The starting design is an antibody Fv, modelled against the bacterial HTH-type transcriptional regulator CymR.

Target: MKLTLRGYYAILALTTLARNLGQENQTRLEEIAEQHPIPETFLLQIFQTLKRSGLIQSKRGAHGGFQLARSPESIRLSEIIESVEGEILPSPMNERGEGAGLNDTCSALDSFWKELRDRVKEVFDSYSLADVTERVHNRKEPMYYI

Starting design: VH: EVQLQESGPSLVKPSQTLSLTCSVTGDIKASDLWSWIRKFPGNKLEYMGYILYQGYTLYHPSLKSRISITRDTSKNQYYLQLNSVTTEDTATYYCARLNDPYWGQGTSVTVSS VL: DIVLTQSPATLSVTPGDSVSLSCRASQSVDDALHWYQQKSHESPRLLIKYADKRLSGIPSRFSGSGSGTDFTLSINSVETEDFGMYFCQQIYEETITFGGGTKLEIK

Folding the sequences together gives this model.
């Protein structure tokens, strides 16, 4: 797993939605794109992925109106990353249809790999969207990217 | 507003690499998306891909490993490279800032022996 | 890929007629659909963003409607300058696609 610009902007956009939680109007996509200079279409396409993953939702009849589908405290950083970038440390081996577990060495390595992945995921799970939002939006200055 | 101009060869032989340049003048922002689009004979448009200021690229799957979009931000130039061309790559090639009302004027490229 | 099907392929009209051009998506694109015009010997020009948002400088006789899978570009009282090709484009997914186009021509 590698954090790409796609994952970076996904997190940035989600923190903006979290900051706007409780407002009557849904946050418009172009507002997010202008605040954090993000190409609007790139952000739109990220949002389709986030919507399919159940992290955000849109209101019918209004283009670009989005809000979080769940509270920021309930959204794990691992969820965000895996929705946009794919599984963290995916196993190089899939389950085999050859009578699973026939090769003791492969089975032992696969079990160890799953244990290692689970520990790494726990680190990402220890942070919520609320935690990230507090760290990035409780500062009173705009961010500019080149 | 920006102005765009495509440049490059008008004739390319099959199996060669097509290389085009998009020169941009005007108000360029870091949030801009720069596209290559082509129009085939018969008025079919194909969106080839885009590049962000940061160098992130996205390509149409049908062009897979044949396409490369790059940029030189110091010159405000964006480049299209299409490898291993065939006569089916004969088209008018446009560059555009995505969602901008106006594209470049286009450059006609014929692939022929 | 999201396939955009435009109909009719050709529409022959007399100036002053009102017309509707159809774009159907193979799956929902919400309102992430744009309309372009390309006149003979010109580059495409964006007319309408996000299904119904006409750009500044585009005549009010052009309007867009629809969402999801079915979209319409309407031209009220076609003028001689309106003849040419019209394309829809979806930007909903990373693989951006165009429709096959509708040719608006003089009868």

Numbering runs sequentially along each chain, not by an antibody scheme, and binder residues are marked heavy or light. All structures and changes in binding here come from computation, not experiment.

The heavy chain covers a largely nonpolar target patch of L5, P37, P39 and F42, and its CDR-H3 meets target T41. The light chain lies along the target helix bearing E40, L44, Q45 and Q48, with salt bridges to target R6 and K51.

## Candidate 1

Problem: Heavy L52 in CDR-H2 rests against target P39 and F42. Light I91 in CDR-L3 contacts target T41, L44 and Q45. What does heavy L52Y/light I91L do?

Solution: It ranks worse, and no reliable pose emerges. Tyrosine may be too bulky here, but either mutation could be responsible.

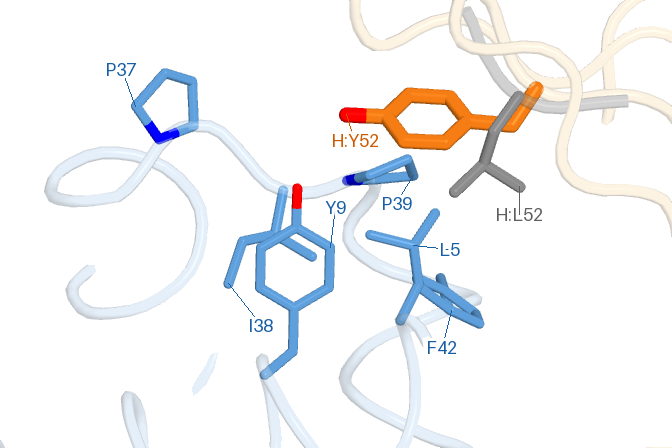
Heavy L52Y near target P39 and F42, with the old side chain gray, the new one orange and target residues blue. The close-ups each come from a single predicted structure, whose polar contacts are dashed; the text follows the consensus of the predictions, so the two can differ.

## Candidate 2

Problem: How does heavy L52I fare against the same target P39 and F42?

Solution: It is expected to enhance affinity and becomes the current lead. Isoleucine keeps both contacts, while heavy Q54 trades target L5 and Y9 for a hydrogen bond to the P37 backbone. The earlier branch in the side chain may suit this nonpolar surface.

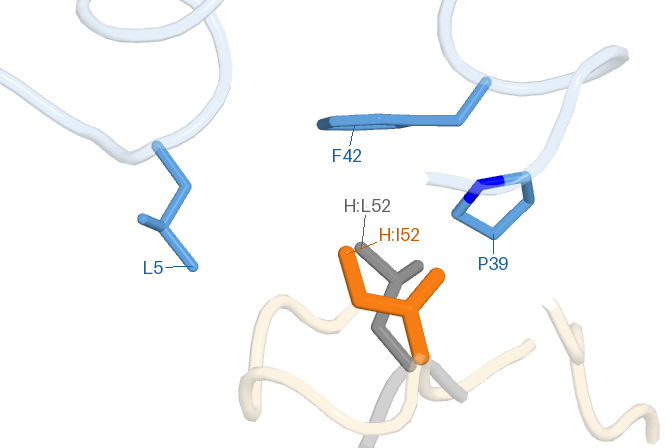
Heavy L52I beside target L5, P39 and F42.

## Candidate 3

Problem: Heavy N99 in CDR-H3 hydrogen-bonds to target T41. What follows from heavy N99P?

Solution: The candidate comes out behind in the prediction. Proline only grazes T41, and heavy L98 loses its packing there. Removing a hydrogen-bonding group and constraining the loop probably both matter.

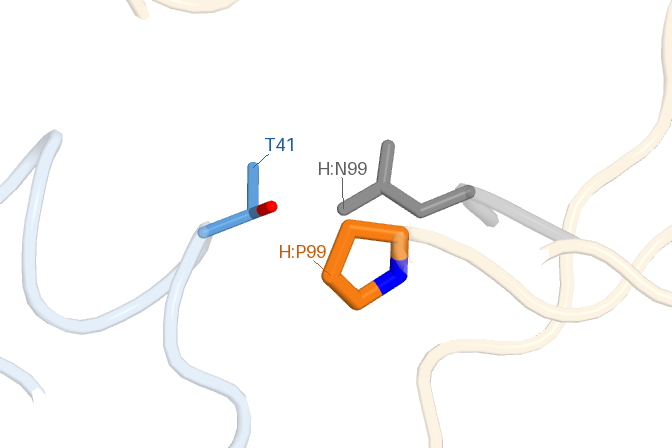
Heavy N99P beside target T41.

## Candidate 4

Problem: Heavy Y56 lies against target L5, R6 and F42, light A32 brushes target L44, and light E94 pairs with target R6. How does heavy Y56M/light A32V/light E94T compare?

Solution: It ranks far worse, with no dependable pose. Losing the aromatic ring is one plausible cause among several.

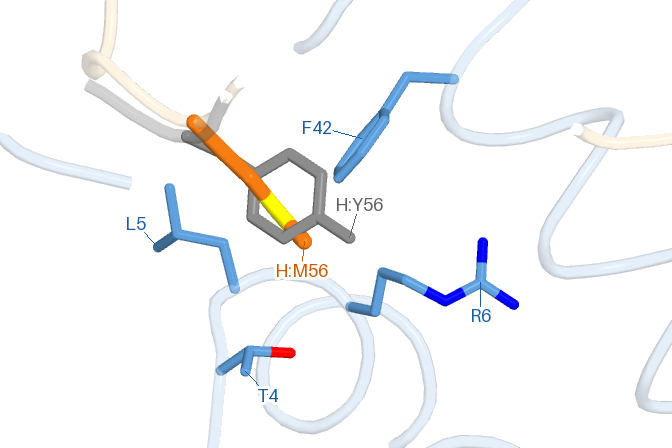
Heavy Y56M near target L5, R6 and F42.

## Candidate 5

Problem: Heavy L98 packs against target T41, and light Y92 packs and hydrogen-bonds with target Q48. What about heavy L98D/light Y92G?

Solution: The pair is predicted to be advantageous and becomes the current lead. Aspartate hydrogen-bonds to T41, while glycine leaves Q48 almost untouched. A polar partner may suit the threonine hydroxyl, and glycine may relax CDR-L3, but their shares are unknown.

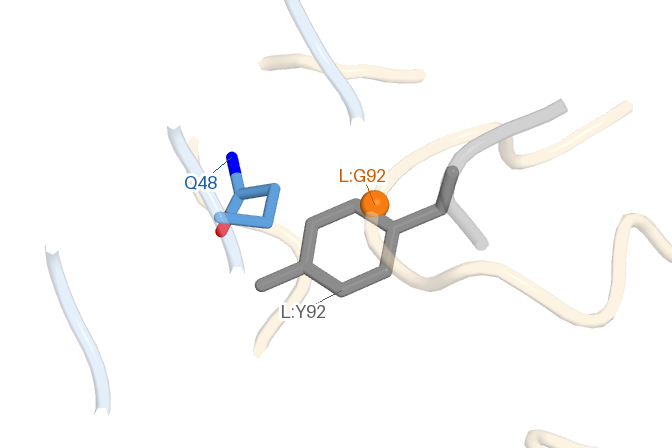
Light Y92G beside target Q48.

## Candidate 6

Problem: Heavy Y53 in CDR-H2 has no lasting target contact. Does heavy Y53F matter?

Solution: It is predicted to be tolerated, ranking about level, so the lead stays. Phenylalanine makes no lasting contact either, suggesting the hydroxyl contributes little.

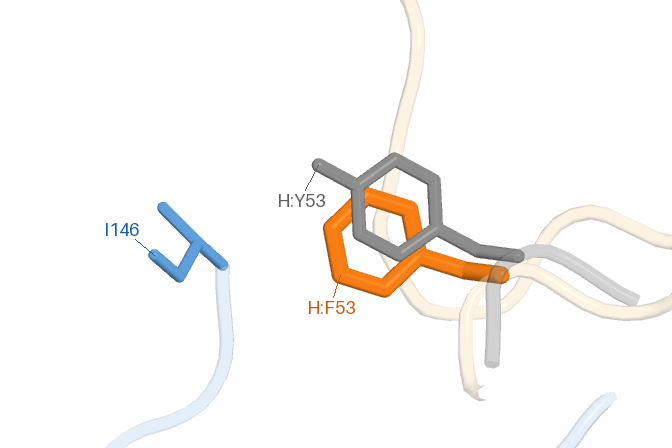
Heavy Y53F with target I146.

## Candidate 7

Problem: In CDR-H1, heavy D32 skims target P39 and heavy L33 covers target P39 and T41. Light I91 meets target L44. What does heavy D32A/heavy L33G/light I91L do?

Solution: It is expected to reduce affinity greatly. Light L91 packs against target T41 and L44, but heavy G33 scarcely reaches P39, and heavy Y50 loses its hydrogen bond to target Q45. Glycine probably leaves a gap.

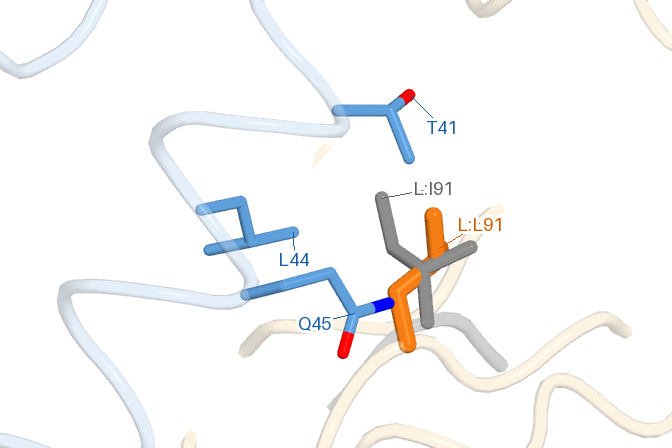
Light I91L beside target T41, L44 and Q45.

## Candidate 8

Problem: Heavy S31 lightly touches the target's P37–P39 loop, and heavy D98 hydrogen-bonds to target T41. How does heavy S31N/heavy D98Y fare?

Solution: It is less likely to bind, by the model. Asparagine packs against target P37 and I38, while tyrosine replaces the T41 hydrogen bond with packing. That lost bond may outweigh the added contact.

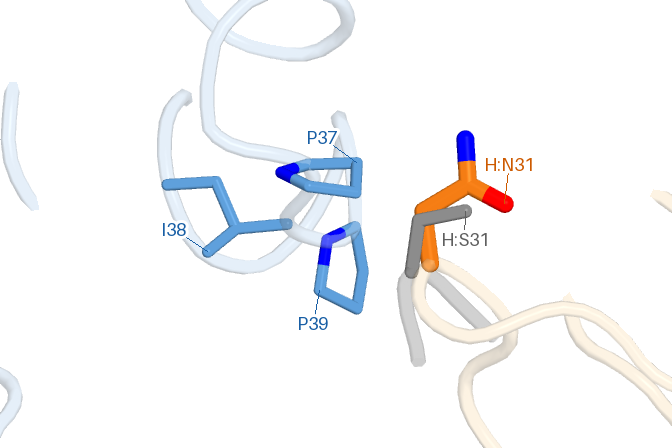
Heavy S31N beside target P37, I38 and P39.

## Candidate 9

Problem: Heavy D32 skims target P39, heavy N99 now hydrogen-bonds to target E40, and light E94 pairs with target R6. What comes of heavy D32A/heavy N99P/light E94V?

Solution: The combination ranks worse. Proline makes no steady contact, and valine gives up the salt bridge, though its backbone bonds to target Q45. N99P is a suspect, having already ranked worse alone.

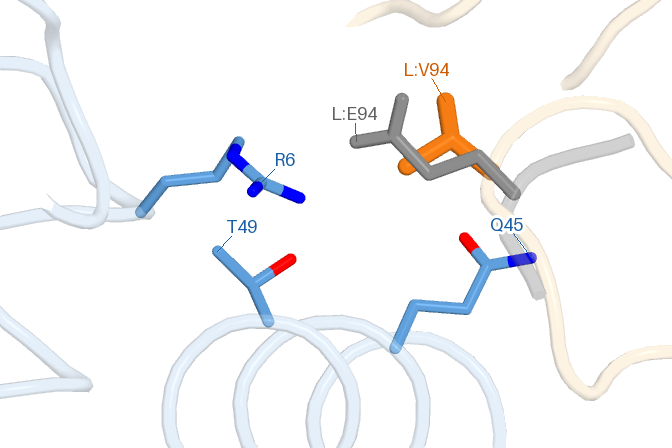
Light E94V near target R6, Q45 and T49.

## Candidate 10

Problem: Heavy S31 borders target P37, heavy Y56 covers target L5, R6 and F42, and light D30 pairs with target K51. How does heavy S31M/heavy Y56E/light D30Q compare?

Solution: It comes out behind in the prediction. Methionine packs against P37, and glutamate takes over the R6 salt bridge from light E94. Glutamine exchanges K51 for target S58 and G61. The lost ring or K51 charge pair may be the cost.

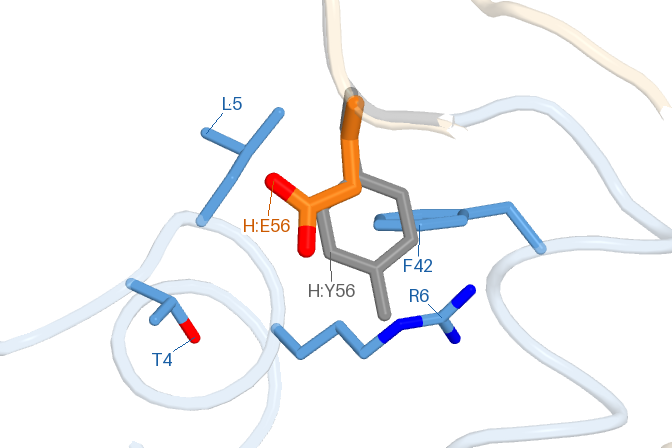
Heavy Y56E beside target L5, R6 and F42.

## Candidate 11

Problem: Heavy D32 and L33 sit by target P39, with L33 also on target T41. What does heavy D32A/heavy L33G do on its own?

Solution: It is predicted to be very damaging, so candidate 7's drop does not require light I91L. Both new residues hardly reach P39, pointing to leucine's lost packing as the likely cause.

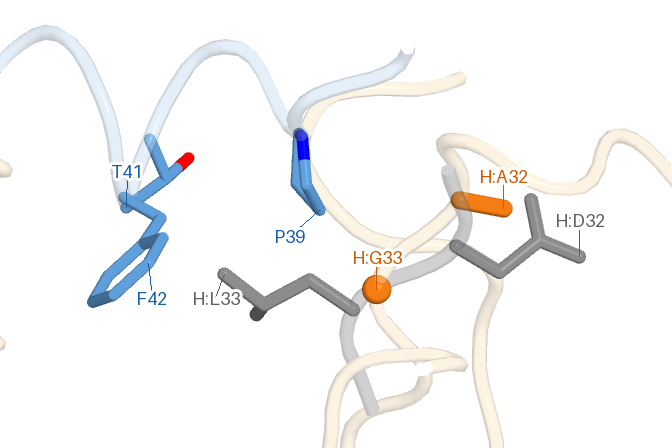
Heavy D32A/heavy L33G near target P39, T41 and F42.

## Candidate 12

Problem: Heavy K29, heavy Y53 and light V29 all lack steady target contacts. What follows from heavy K29I/heavy Y53F/light V29D?

Solution: The candidate is more likely to bind, by the model, and becomes the current lead. Of the new residues, only light D29 even grazes the target, at Q48. Heavy S31, heavy N99 and light D30 gain packing, while light E94 loses its salt bridge. Y53F alone was neutral, so the changes at the two positions numbered 29 may help indirectly by reshaping their loops.

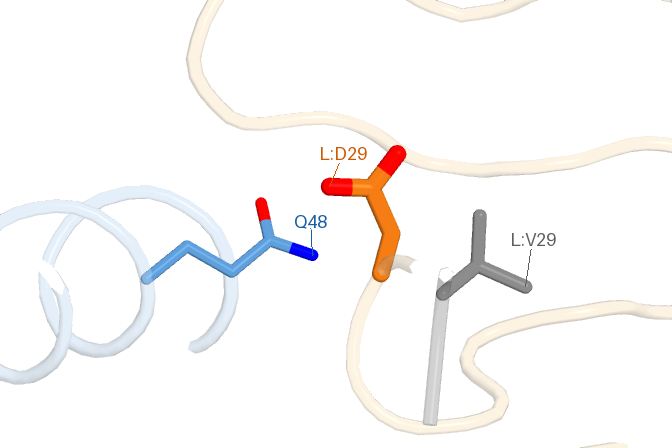
Light V29D near target Q48.

## Candidate 13

Problem: Heavy L33 covers target P39 and T41, while heavy L58 and light D52 just reach target Q45 and H63, respectively. How does heavy L33I/heavy L58I/light D52G fare?

Solution: It ranks far worse. Isoleucine 33 keeps both contacts, the other two positions lose theirs, and packing at target P37, E40 and A62 thins. These modest changes do not clearly explain so large a drop.

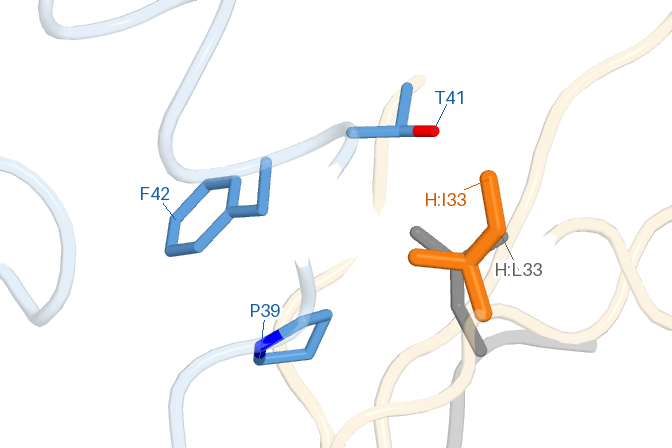
Heavy L33I beside target P39, T41 and F42.

## Candidate 14

Problem: Heavy Y50 in CDR-H2 lies against target F42 and hydrogen-bonds to target Q45. What does heavy Y50L do?

Solution: It is expected to reduce affinity sharply, and its placement becomes uncertain. Leucine has neither ring nor hydroxyl, so it probably cannot serve both partners.

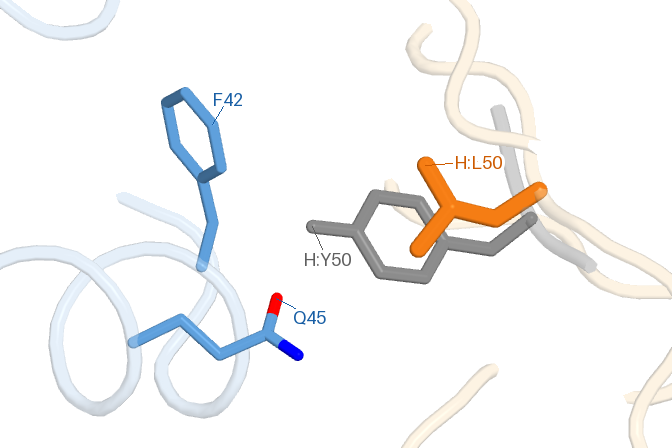
Heavy Y50L, overlaid on the lead's pose, with target F42 and Q45.

## Candidate 15

Problem: Heavy L33 covers target P39 and T41, and light I91 packs against target T41, L44 and Q45. How does heavy L33G/light I91L compare?

Solution: It comes out behind in the prediction. Light L91 keeps T41 and L44 but not Q45, and glycine gives up the heavy L33 packing. Heavy F53 newly meets target Y9 and P39, apparently without making up the loss.

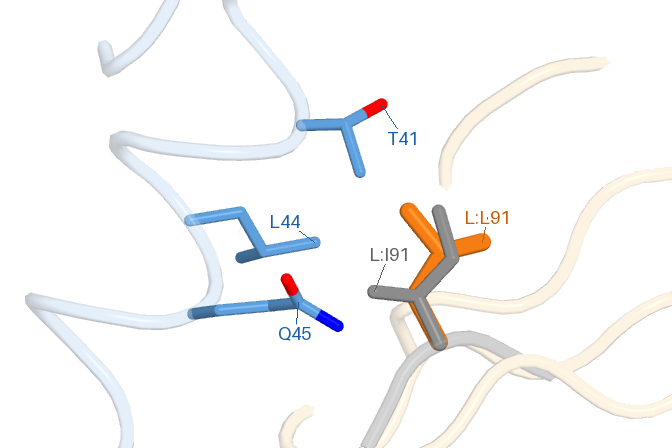
Light I91L beside target T41, L44 and Q45.

## Candidate 16

Problem: Light K49 in the framework pairs with target E40. Light K53 in CDR-L2 pairs with target E30 and touches target H63. What about light K49F/light K53Q?

Solution: It is predicted to be highly damaging, and no trustworthy pose results. Removing both positive charges probably leaves this acidic patch poorly matched.

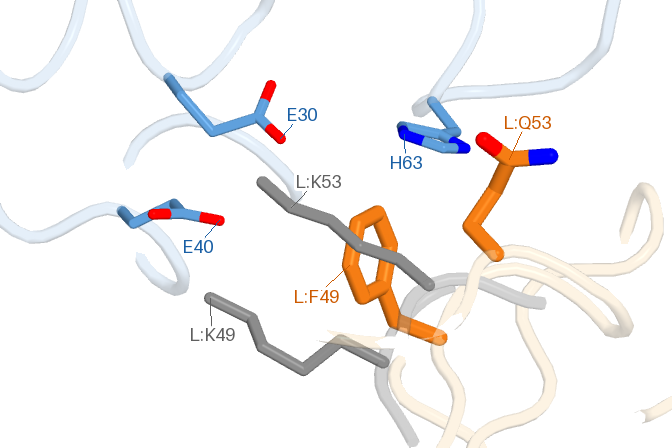
Light K49F/light K53Q, overlaid on the lead's pose, with target E30, E40 and H63.

## What the target wants

The best design is candidate 12, carrying heavy K29I/L52I/Y53F/L98D and light V29D/Y92G. It ranks far better than the start, and its interface is predicted with moderate confidence.

Final design: VH: EVQLQESGPSLVKPSQTLSLTCSVTGDIIASDLWSWIRKFPGNKLEYMGYIIFQGYTLYHPSLKSRISITRDTSKNQYYLQLNSVTTEDTATYYCARDNDPYWGQGTSVTVSS VL: DIVLTQSPATLSVTPGDSVSLSCRASQSDDDALHWYQQKSHESPRLLIKYADKRLSGIPSRFSGSGSGTDFTLSINSVETEDFGMYFCQQIGEETITFGGGTKLEIK

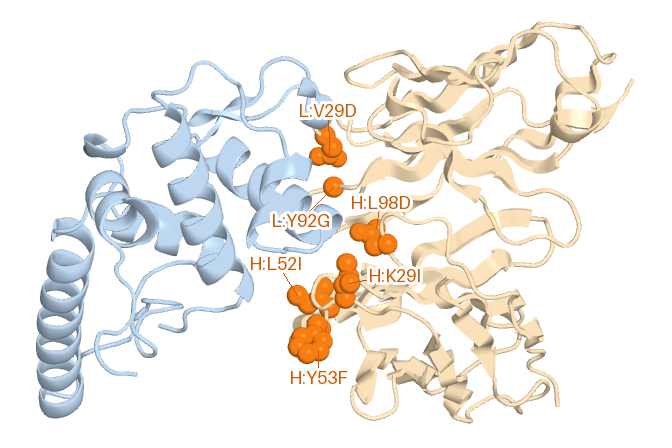
The final complex, with the target pale blue, the binder pale orange and side chains that differ from the start as orange spheres.

Around target P39 and F42, the predictions favor leucine at heavy 33, isoleucine at heavy 52 and tyrosines at heavy 50 and 56, with Y50 also bonding to target Q45. They favor polar CDR-H3 residues, heavy D98 and N99, at target T41 and E40. The preferred light chain packs I91 along the target helix, has glycine at 92 and offers complementary charges: K49 and K53 for target E40 and E30, and D30 and E93 for target K51 and R52.

The predictions argue against leucine at heavy 50, proline at heavy 99, glycine at heavy 33 and removing both light-chain lysines. The clearest single-mutation evidence concerns heavy 50, 52 and 99; the other preferences rest on grouped mutations or modelled contacts.